The surface that the binder covers is a mostly helical face of a RelE/ParE family toxin from Photorhabdus, the toxin half of a type II toxin-antitoxin system. In bacteria, toxins of this kind are normally held in check by a partner antitoxin. The face is mixed in character: greasy side chains sit among polar ones, with a positive charge toward one side and a negative charge toward another.

Target sequence: MSSVIVTPAATRDINRLIDFLYQRDTVAAKSALSIISKHIQALESNVLSGRPTEIYPLFELIIPFGGTGYILLYRELPGSNTRYILAIRHQREINYKH

The binder is a minibinder of 88 residues.

Starting design: MSLKEETREIIKVLLPKNAEEYLKLIDIVADSPPKKGLEAQLEAVKELKKIEPGSPGNINFLKILRVYVGSTGNKKRIEAWKKVEKLL

Predicted structure:
Amino acid sequence: MSSVIVTPAATRDINRLIDFLYQRDTVAAKSALSIISKHIQALESNVLSGRPTEIYPLFELIIPFGGTGYILLYRELPGSNTRYILAIRHQREINYKH
Amino acid sequence: MSLKEETREIIKVLLPKNAEEYLKLIDIVADSPPKKGLEAQLEAVKELKKIEPGSPGNINFLKILRVYVGSTGNKKRIEAWKKVEKLL
Repeated sequence: MSSVIVTPAATRDINRLIDFLYQRDTVAAKSALSIISKHIQALESNVLSGRPTEIYPLFELIIPFGGTGYILLYRELPGSNTRYILAIRHQREINYKH
Repeated sequence: MSLKEETREIIKVLLPKNAEEYLKLIDIVADSPPKKGLEAQLEAVKELKKIEPGSPGNINFLKILRVYVGSTGNKKRIEAWKKVEKLL
């Protein structure tokens, strides 16, 4: 069984993403919260795994949403049962400062 | 799954630290009738300050609560939140 820790940085990312969507569409904001939460839960239950990035031990998980989606960055060290959620970005943010 | 239940699951996943305390607060708001929406929302915000004032978790809870209220589609709850938000 694995576990997940949502870091403070990832929590701030979620806040930013929600604020953007809520001002435009409350239904979209709820749907985004739901799909992000379900993917994090899938990481915790090991139903899903992200793919490695070029920077070990960082992995990314794509969360499809509408015509694009979110990218979830997490860290998982060898032998660890814990995945640390480090960042969540909308794909259109494309390498914005984090 | 009801809006309340969906919101509770979101809180458990995204805010695991202090989740039980946050869940009590969402229940205060969700279980209150619309005509008591302002009272319930003010109580939830007041109790929130007892958990971890100013923390990223508390801030995220407020954003989730805002989304919950908006998602109800209920004018009384939504108008109440506009008043609560001005006091934050």

Two binder helices do the work. Helix 1 lies along the target's Lys30, Leu33, Ser34, Ser37, Ile40 and Gln41, using Leu3, Glu6, Ile10, Val13 and Leu14; Leu14 also reaches the target's Ile14. Helix 4 covers the target's Thr11, Asn15, Asp19, Tyr22, Ala29, Lys30 and Leu33, using Pro56, Asn60, Lys63, Arg66 and Val67. Two charge pairings stand out: binder Glu6 with target Lys30, and binder Lys63 and Arg66 with target Asp19.

None of these proteins has been made or assayed; the structures and the effects on binding are all computed predictions. Each candidate below is compared with the working design, meaning the best one so far, which at first is the starting design.

### Lys63→Asp + Gly70→Ala

Both substitutions are on helix 4. Lys63 lies against the target's Asn15 and Asp19 and forms a salt bridge with Asp19. Gly70 only grazes Thr26.

Lys63→Asp + Gly70→Ala: probably a much worse binder. The working design stays as it was. The model gives no reliable placement for this candidate, so its new contacts can't be read. A likely reason is charge, since an aspartate at 63 would face the target's Asp19 with the same sign, but the pair was tried together and the share of each is unknown.

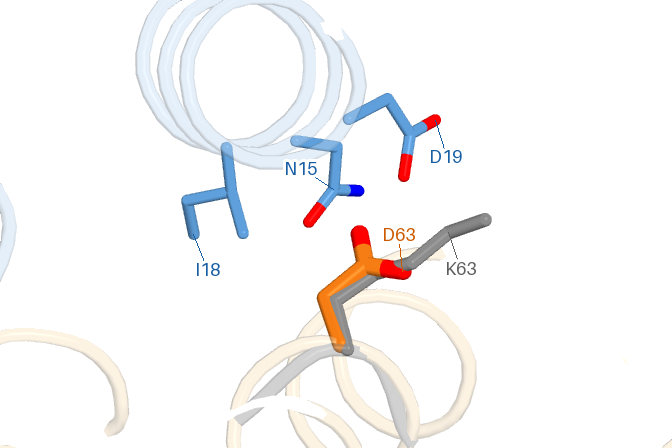
Close-up of Lys63→Asp, the variant laid onto the earlier design's pose, with the old side chain gray, the new one orange and the target's Asn15, Ile18 and Asp19 blue. The close-ups each come from a single predicted structure, whose polar contacts are dashed; the text goes by what most predictions agree on, which may be fewer bonds.

### Glu9→His + Val13→Thr

This candidate changes helix 1 twice. Glu9 sits at the edge, just reaching the target's Gln41. Val13 is more central, resting against Ser37, Ile40 and Gln41.

It would seem that Glu9→His + Val13→Thr leaves predicted affinity for the target about where it was, and the working design is kept. In the model, Thr13 holds all three of valine's neighbors and adds hydrogen bonds to Ser37 and Gln41, while His9 makes only slight contact with Ser37 and Gln41. Elsewhere, binder Asn60 gains side-chain hydrogen bonds to the backbone of Thr11 and Asn15, and binder Leu14 loses its contact with Ser37. These gains and losses may roughly cancel.

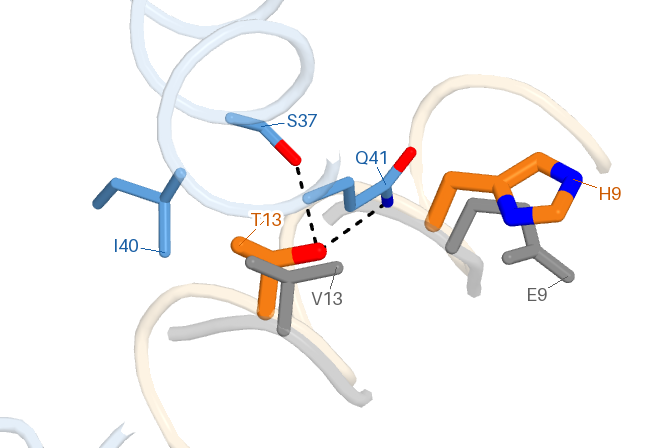
Close-up of Val13→Thr and Glu9→His beside the target's Ser37, Ile40 and Gln41.

### Glu6→Ser + Lys63→Asp

Here one substitution falls on each helix. Glu6 lies along the target's Lys30, pairs with its charge and hydrogen-bonds to Ser34. Lys63 again starts from its salt bridge with Asp19 and its contact with Asn15.

Under Glu6→Ser + Lys63→Asp, predicted affinity for the target goes down, and by a large margin. The working design is unchanged. No trustworthy pose comes out of the model. The likely reason is lost charge pairing at both ends of the interface, since serine carries no charge and aspartate carries the wrong one for Asp19. The two effects can't be separated here.

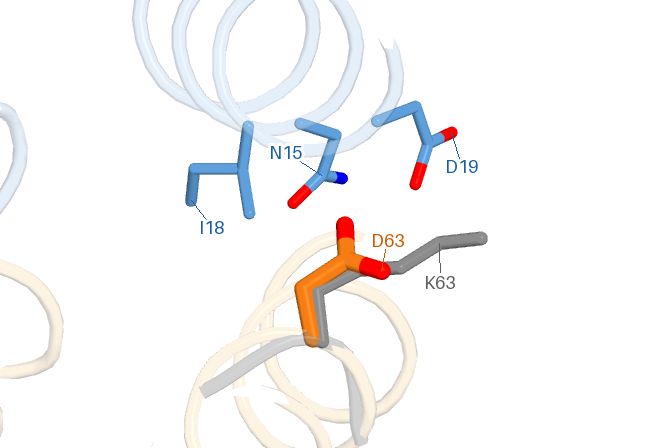
Close-up of Lys63→Asp, the variant laid onto the earlier design's pose, near the target's Asn15, Ile18 and Asp19.

### Glu6→Asp

This single substitution returns to Glu6, with its salt bridge to the target's Lys30 and hydrogen bond to Ser34. Aspartate keeps the negative charge on a side chain one carbon shorter.

Glu6→Asp: binding is predicted to deteriorate versus the running best. The working design carries on without it. The model is unsure of the new pose, so the aspartate's contacts remain unknown. Because the charge is the same, the shorter reach toward Lys30 and Ser34 is the likelier cause.

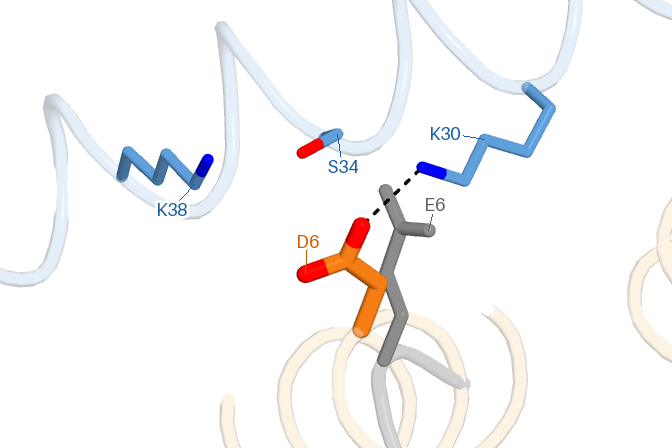
Close-up of Glu6→Asp with the target's Lys30, Ser34 and Lys38.

### Val13→Ile + Arg66→Tyr

On helix 1, Val13 rests against the target's Ser37, Ile40 and Gln41. On helix 4, Arg66 pairs with Asp19 and lies against Tyr22.

Val13→Ile + Arg66→Tyr likely makes the binder, relative to the running best, a far looser one. The working design is retained. The model can't place the new side chains with any certainty. Tyrosine has no positive charge to offer Asp19, which may explain part of the loss, but the bulkier residue at 13 could matter as well.

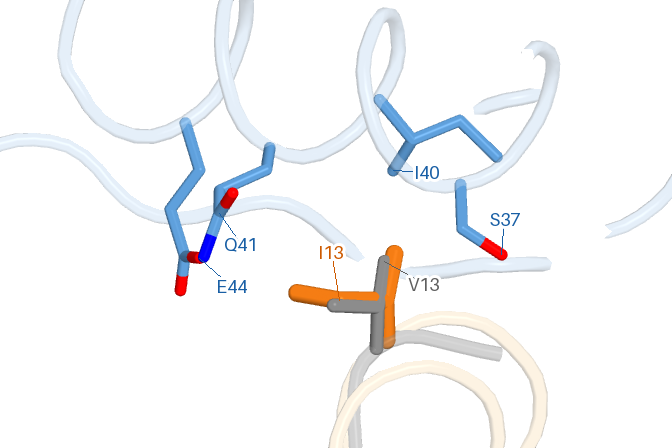
Close-up of Val13→Ile with the target's Ser37, Ile40, Gln41 and Glu44.

### Ile64→Val

Ile64, on helix 4, makes only light contact with the target's Leu33. Valine has the same greasy character but is one carbon smaller.

Ile64→Val: probably a worse binder. The working design stays in place. The candidate's pose is too uncertain to show what valine touches. The smaller side chain may fill the space near Leu33 less well, although so light a contact doesn't fully account for the result.

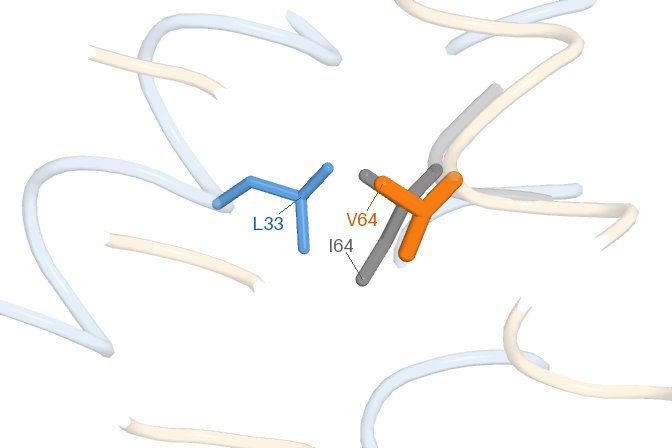
Close-up of Ile64→Val beside the target's Leu33.

### Arg66→Ile + Ser71→His

Both substitutions sit toward the end of helix 4. Arg66 forms a salt bridge with the target's Asp19 and rests on Tyr22. Ser71 just brushes Thr26 and Lys30.

It would seem that Arg66→Ile + Ser71→His leaves predicted affinity for the target lower. It isn't carried forward. Again the model offers no dependable pose. Isoleucine can't pair with Asp19, which is a plausible cause, but the histidine arrived with it and its own effect is unknown.

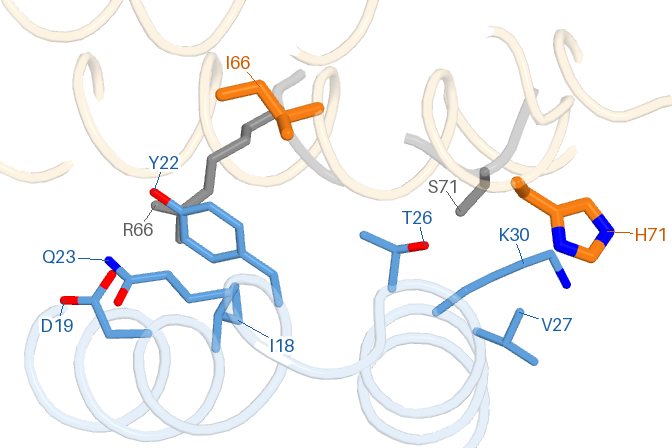
Close-up of Arg66→Ile and Ser71→His with the target's Ile18, Asp19, Tyr22, Gln23, Thr26, Val27 and Lys30.

### Val13→Thr + Ala19→Gly

The threonine at 13 returns with a different companion. Val13 rests against the target's Ser37, Ile40 and Gln41. Ala19 is on helix 2 and has no steady contact with the target.

Under Val13→Thr + Ala19→Gly, predicted affinity for the target goes up, and this candidate becomes the new working design. Thr13 keeps its three neighbors and gains hydrogen bonds to Ser37 and Gln41, a likely benefit on a patch with polar groups to satisfy. Gly19, like the alanine, touches nothing on the target. Binder Asn60 gains a side-chain hydrogen bond to the backbone of Thr11, while binder Leu14 loses Ser37. The same threonine beside His9 gave no gain, so the credit can't be assigned to it alone.

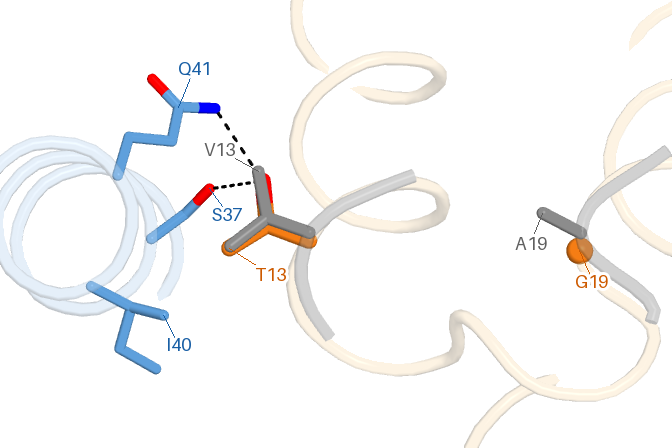
Close-up of Val13→Thr and Ala19→Gly with the target's Ser37, Ile40 and Gln41.

### Ile59→Lys

Ile59, on helix 4, lightly meets the target's Asn15. Lysine would replace its greasy side chain with a long, charged one.

Ile59→Lys: binding is predicted to deteriorate sharply versus the running best. The working design, with Thr13 and Gly19, is kept. The model doesn't settle on a pose. Losing a greasy side chain in favor of a charge is the likely problem, though the slight contact with Asn15 doesn't by itself explain so large a drop.

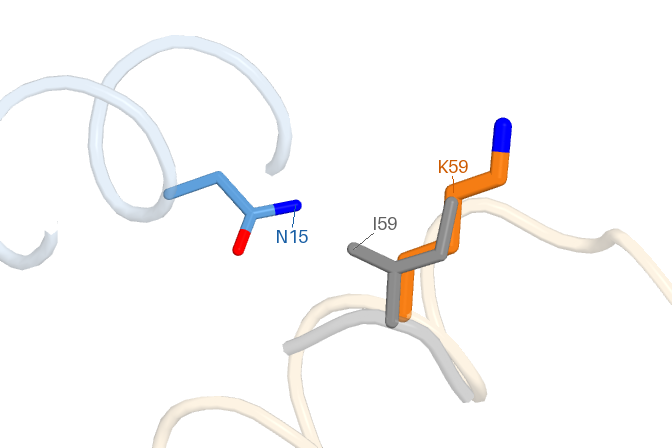
Close-up of Ile59→Lys beside the target's Asn15.

### Gly70→Phe

Gly70 lies near the end of helix 4, where it just meets the target's Thr26. Phenylalanine puts a large aromatic ring where there was no side chain.

Gly70→Phe likely makes the binder, relative to the running best, a much looser one by prediction. The working design doesn't change. The ring's position is not resolved with confidence. Its bulk, so close to the target, is the probable cause.

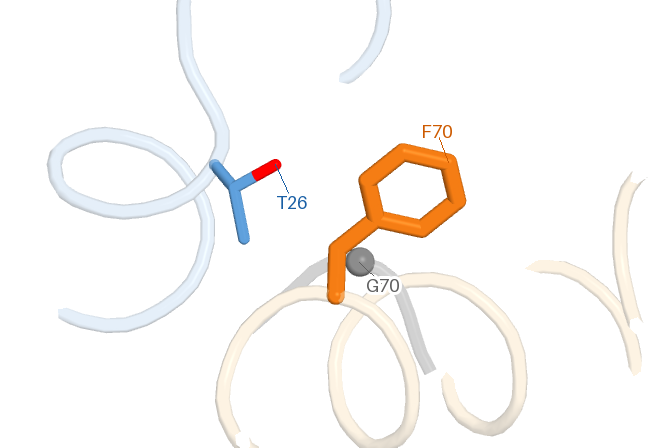
Close-up of Gly70→Phe beside the target's Thr26.

### Lys63→Arg + Val67→Thr

Both positions are on helix 4. In the working design, Lys63 pairs with the target's Asp19, hydrogen-bonds to Asn15 and lies against Asn15, Ile18 and Asp19. Val67 rests against Tyr22, Ala29 and Lys30.

Lys63→Arg + Val67→Thr: probably a far worse binder. The working design is left alone. The model gives no firm pose to interpret. Arginine keeps the positive charge, so charge alone doesn't explain the loss; the more polar threonine in a partly greasy spot may contribute, but the pair can't be split.

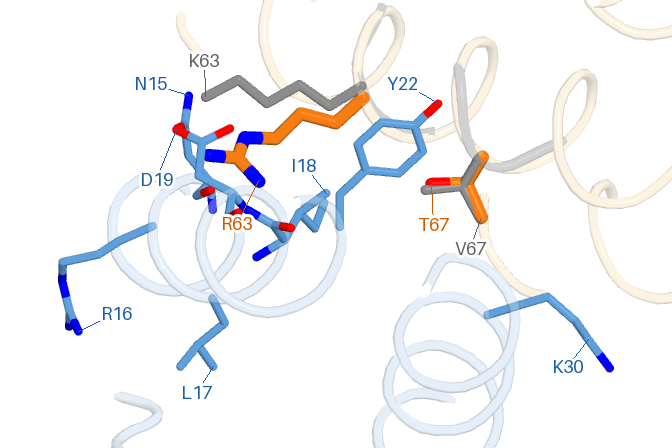
Close-up of Lys63→Arg and Val67→Thr, the variant laid onto the earlier design's pose, with the target's Asn15, Arg16, Leu17, Ile18, Asp19, Tyr22 and Lys30.

### Asn60→Leu

Asn60 is on helix 4. Its side chain hydrogen-bonds to the backbone of the target's Thr11 and Asn15, and it rests against Asn15. Leucine is similar in size but greasy, with no polar group on its side chain.

It would seem that Asn60→Leu leaves predicted affinity for the target much higher. It becomes the new working design, joining Thr13 and Gly19. Leu60 now lies against Thr11, Ile14 and Asn15, and its own backbone hydrogen-bonds to Asn15. Nearby, Leu3 settles on Lys30, and Pro56 reaches Arg12 and gains a backbone hydrogen bond to Asn15. In exchange, Leu14 leaves Ile14, and Lys63 gives up its hydrogen bond to Asn15 and its contact with Ile18. Greasy contact with Ile14 is the likely gain.

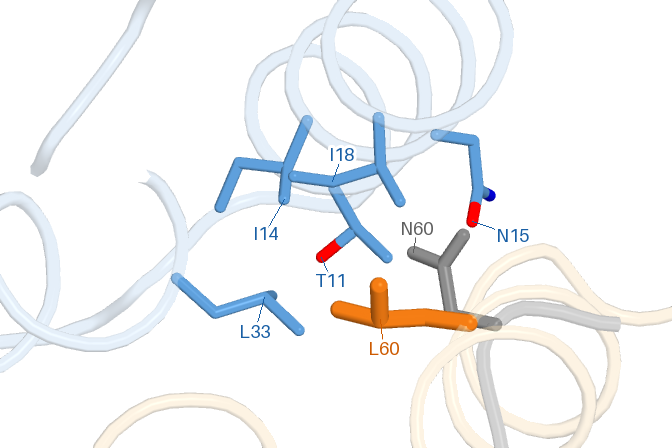
Close-up of Asn60→Leu with the target's Thr11, Ile14, Asn15, Ile18 and Leu33.

### Pro56→Ile

Pro56, on helix 4, lies against the target's Thr11 and Arg12, and its backbone hydrogen-bonds to Asn15. Isoleucine is also greasy but lacks proline's rigid ring.

Under Pro56→Ile, predicted affinity for the target goes down. The working design keeps its proline. Ile56 still meets Thr11 and Arg12, but the backbone hydrogen bond to Asn15 is gone. Binder Leu60 loses its backbone hydrogen bond to Asn15 too, and Ile59 loses contact with the same residue. The weakened hold on Asn15 probably outweighs the side-chain contact that remains.

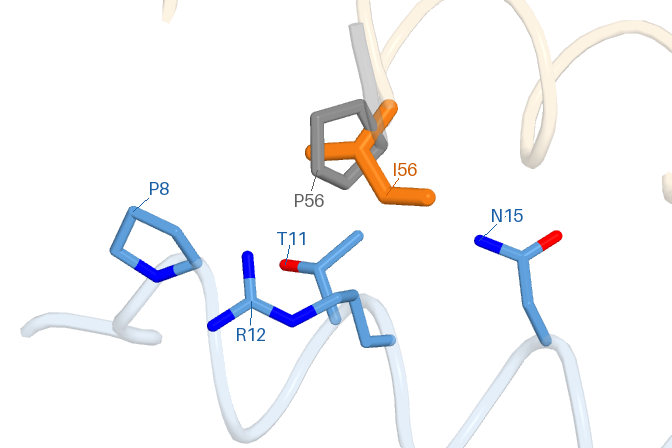
Close-up of Pro56→Ile with the target's Pro8, Thr11, Arg12 and Asn15.

### Ile10→Glu

Ile10 sits in the middle of the helix 1 contact, against the target's Leu33 and Ser34. Glutamate exchanges its greasy side chain for a negative charge.

Ile10→Glu: binding is predicted to deteriorate badly versus the running best. The working design holds. No reliable pose emerges. A charge placed against greasy Leu33 is the likely reason.

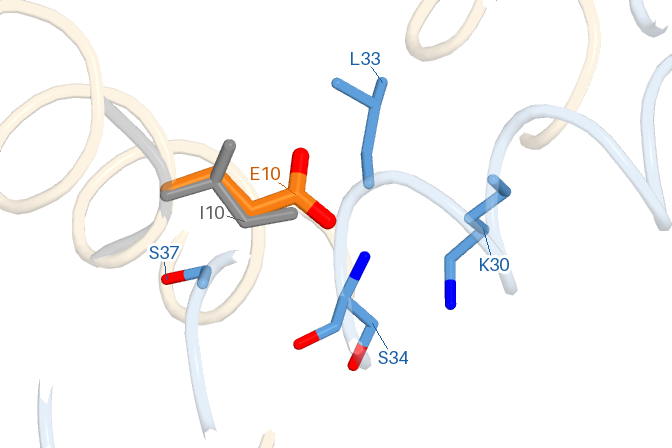
Close-up of Ile10→Glu, the variant laid onto the earlier design's pose, with the target's Lys30, Leu33, Ser34 and Ser37.

### Glu6→Ser + Ser71→Pro

Glu6, on helix 1, holds a salt bridge with the target's Lys30. Ser71, on helix 4, only skims Thr26 and Lys30.

Glu6→Ser + Ser71→Pro likely makes the binder, relative to the running best, a far looser one by prediction. The working design persists. Ser6 has no steady contact with the target, and Pro71 meets Tyr22 only slightly. Binder Pro56 gains Pro8 and binder Ile78 gains Tyr22, but binder Glu85 comes near Asp19, which has the same charge. Leu3 loses Lys30 and Leu60 loses Asn15. The missing salt bridge is a likely contributor, though the proline's share is unknown.

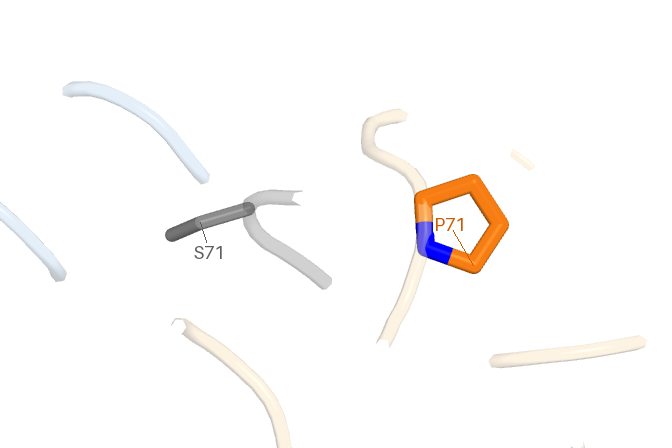
Close-up of Ser71→Pro, the old binder laid onto the new pose, with no target residue close enough to be drawn.

### Leu60→Lys

This candidate revisits position 60, where Leu60 lies against the target's Thr11, Ile14 and Asn15, with a backbone hydrogen bond to Asn15. Lysine is longer and positively charged.

Leu60→Lys: probably a far worse binder. The working design keeps its leucine. The model leaves the lysine's placement in doubt. A charged side chain is probably a poor match for greasy Ile14.

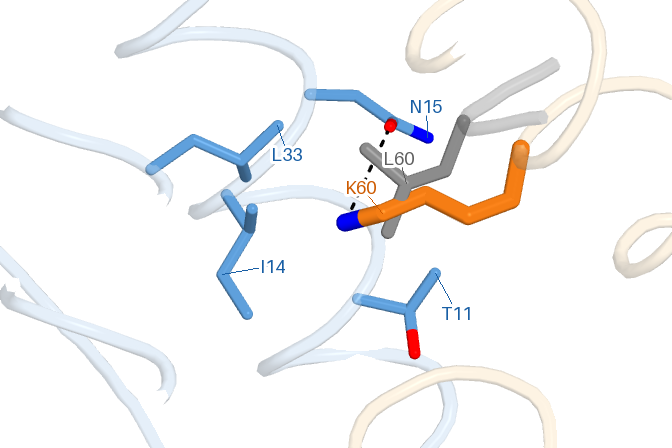
Close-up of Leu60→Lys with the target's Thr11, Ile14, Asn15 and Leu33.

### Pro56→Phe + Ile64→Ala

Both substitutions are on helix 4. Pro56 lies against the target's Thr11 and Arg12, with its backbone hydrogen bond to Asn15. Ile64 now rests firmly on Leu33.

It would seem that Pro56→Phe + Ile64→Ala leaves predicted affinity for the target far lower, so the working design remains. Phe56 keeps Arg12 and the backbone hydrogen bond but loses Thr11, while Ala64 hardly reaches Leu33. Lys63 gains Ile18, and Leu3 loses Lys30. Alanine's small size probably costs contact with Leu33, but the phenylalanine may be just as much to blame.

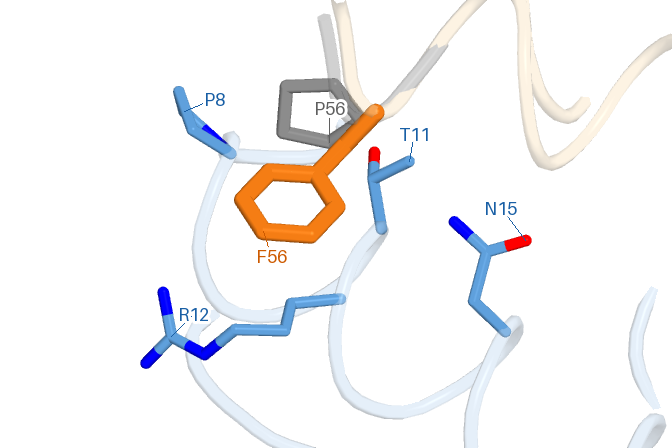
Close-up of Pro56→Phe with the target's Pro8, Thr11, Arg12 and Asn15.

### Leu60→Arg

Position 60 comes up once more, with Leu60 against the target's Thr11, Ile14 and Asn15. Arginine is long and positively charged.

Under Leu60→Arg, predicted affinity for the target goes down steeply. The working design is unaltered. The arginine's pose is not dependable. As with lysine, a charge in place of a greasy contact with Ile14 is the likely fault.

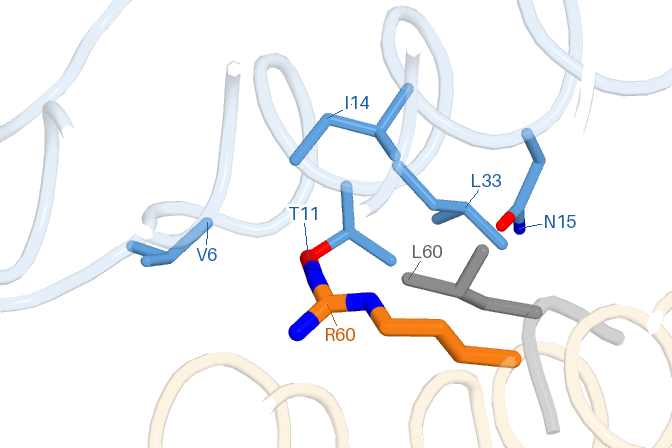
Close-up of Leu60→Arg with the target's Val6, Thr11, Ile14, Asn15 and Leu33.

### Val67→Gln

Val67, on helix 4, rests against the target's Tyr22, Lys30 and Leu33. Glutamine is longer and polar.

Val67→Gln: binding is predicted to deteriorate versus the running best, and the working design stands. Gln67 keeps only Lys30. On helix 1, Leu3 and Glu6 lose their contacts with Lys30, and Ile10 loses Leu33, while Lys63 gains Ile18. The polar side chain is probably a poorer partner for Tyr22 and Leu33.

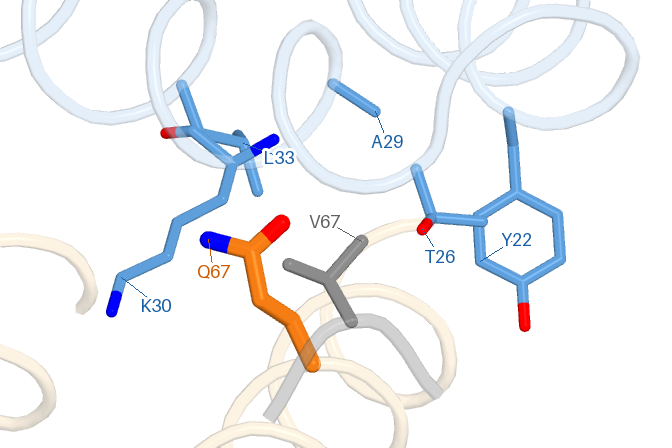
Close-up of Val67→Gln with the target's Tyr22, Thr26, Ala29, Lys30 and Leu33.

### The final design and what this target wants

The best design overall is the one carrying Val13→Thr, Ala19→Gly and Asn60→Leu. It is predicted to bind far better than the starting design, and its modelled interface is confident.

Final design: MSLKEETREIIKTLLPKNGEEYLKLIDIVADSPPKKGLEAQLEAVKELKKIEPGSPGNILFLKILRVYVGSTGNKKRIEAWKKVEKLL

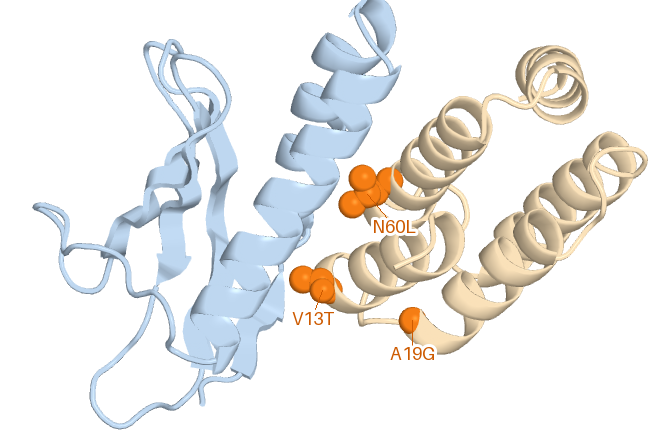
The whole final complex, with the target in pale blue, the binder in pale orange and the side chains that differ from the start as orange spheres.

The predictions favor a binder that keeps a greasy core and places its charges only where the target has an opposite one. On helix 4, position 60 matters most clearly: leucine against the target's Thr11, Ile14 and Asn15 beats asparagine, and lysine or arginine there is costly. Greasy residues also look best at 59, 64 and 67. Lysine at 59 and glutamine at 67 each lose ground alone, and even the small trim from isoleucine to valine at 64 hurts. On helix 1, Ile10 belongs to the same core, and a negative charge there is strongly disfavored.

The charged positions need the right sign and, it seems, the right length. Glutamate at 6 suits the target's Lys30, and shortening it to aspartate weakens predicted binding. Lysine at 63 suits Asp19. Aspartate there fared badly both times and arginine once, but always alongside another substitution. Arg66 also looks worth keeping, with the same caution; in the final model it touches Tyr22 but no longer pairs with Asp19.

Position 13 faces Ser37, Ile40 and Gln41, and threonine suits it, offering hydrogen bonds without giving up contact. Its benefit appeared only alongside Gly19, so it is promising rather than proven. Proline at 56 is better than isoleucine, and probably better than phenylalanine, which was tried only with a second change. Gly70 should stay small, since a large ring there is predicted to be very costly, and even alanine was part of a failed pair.

What to avoid, then, is charge against the target's Ile14 or Leu33, bulk near Thr26, and any loss of the pairings with Lys30 and Asp19.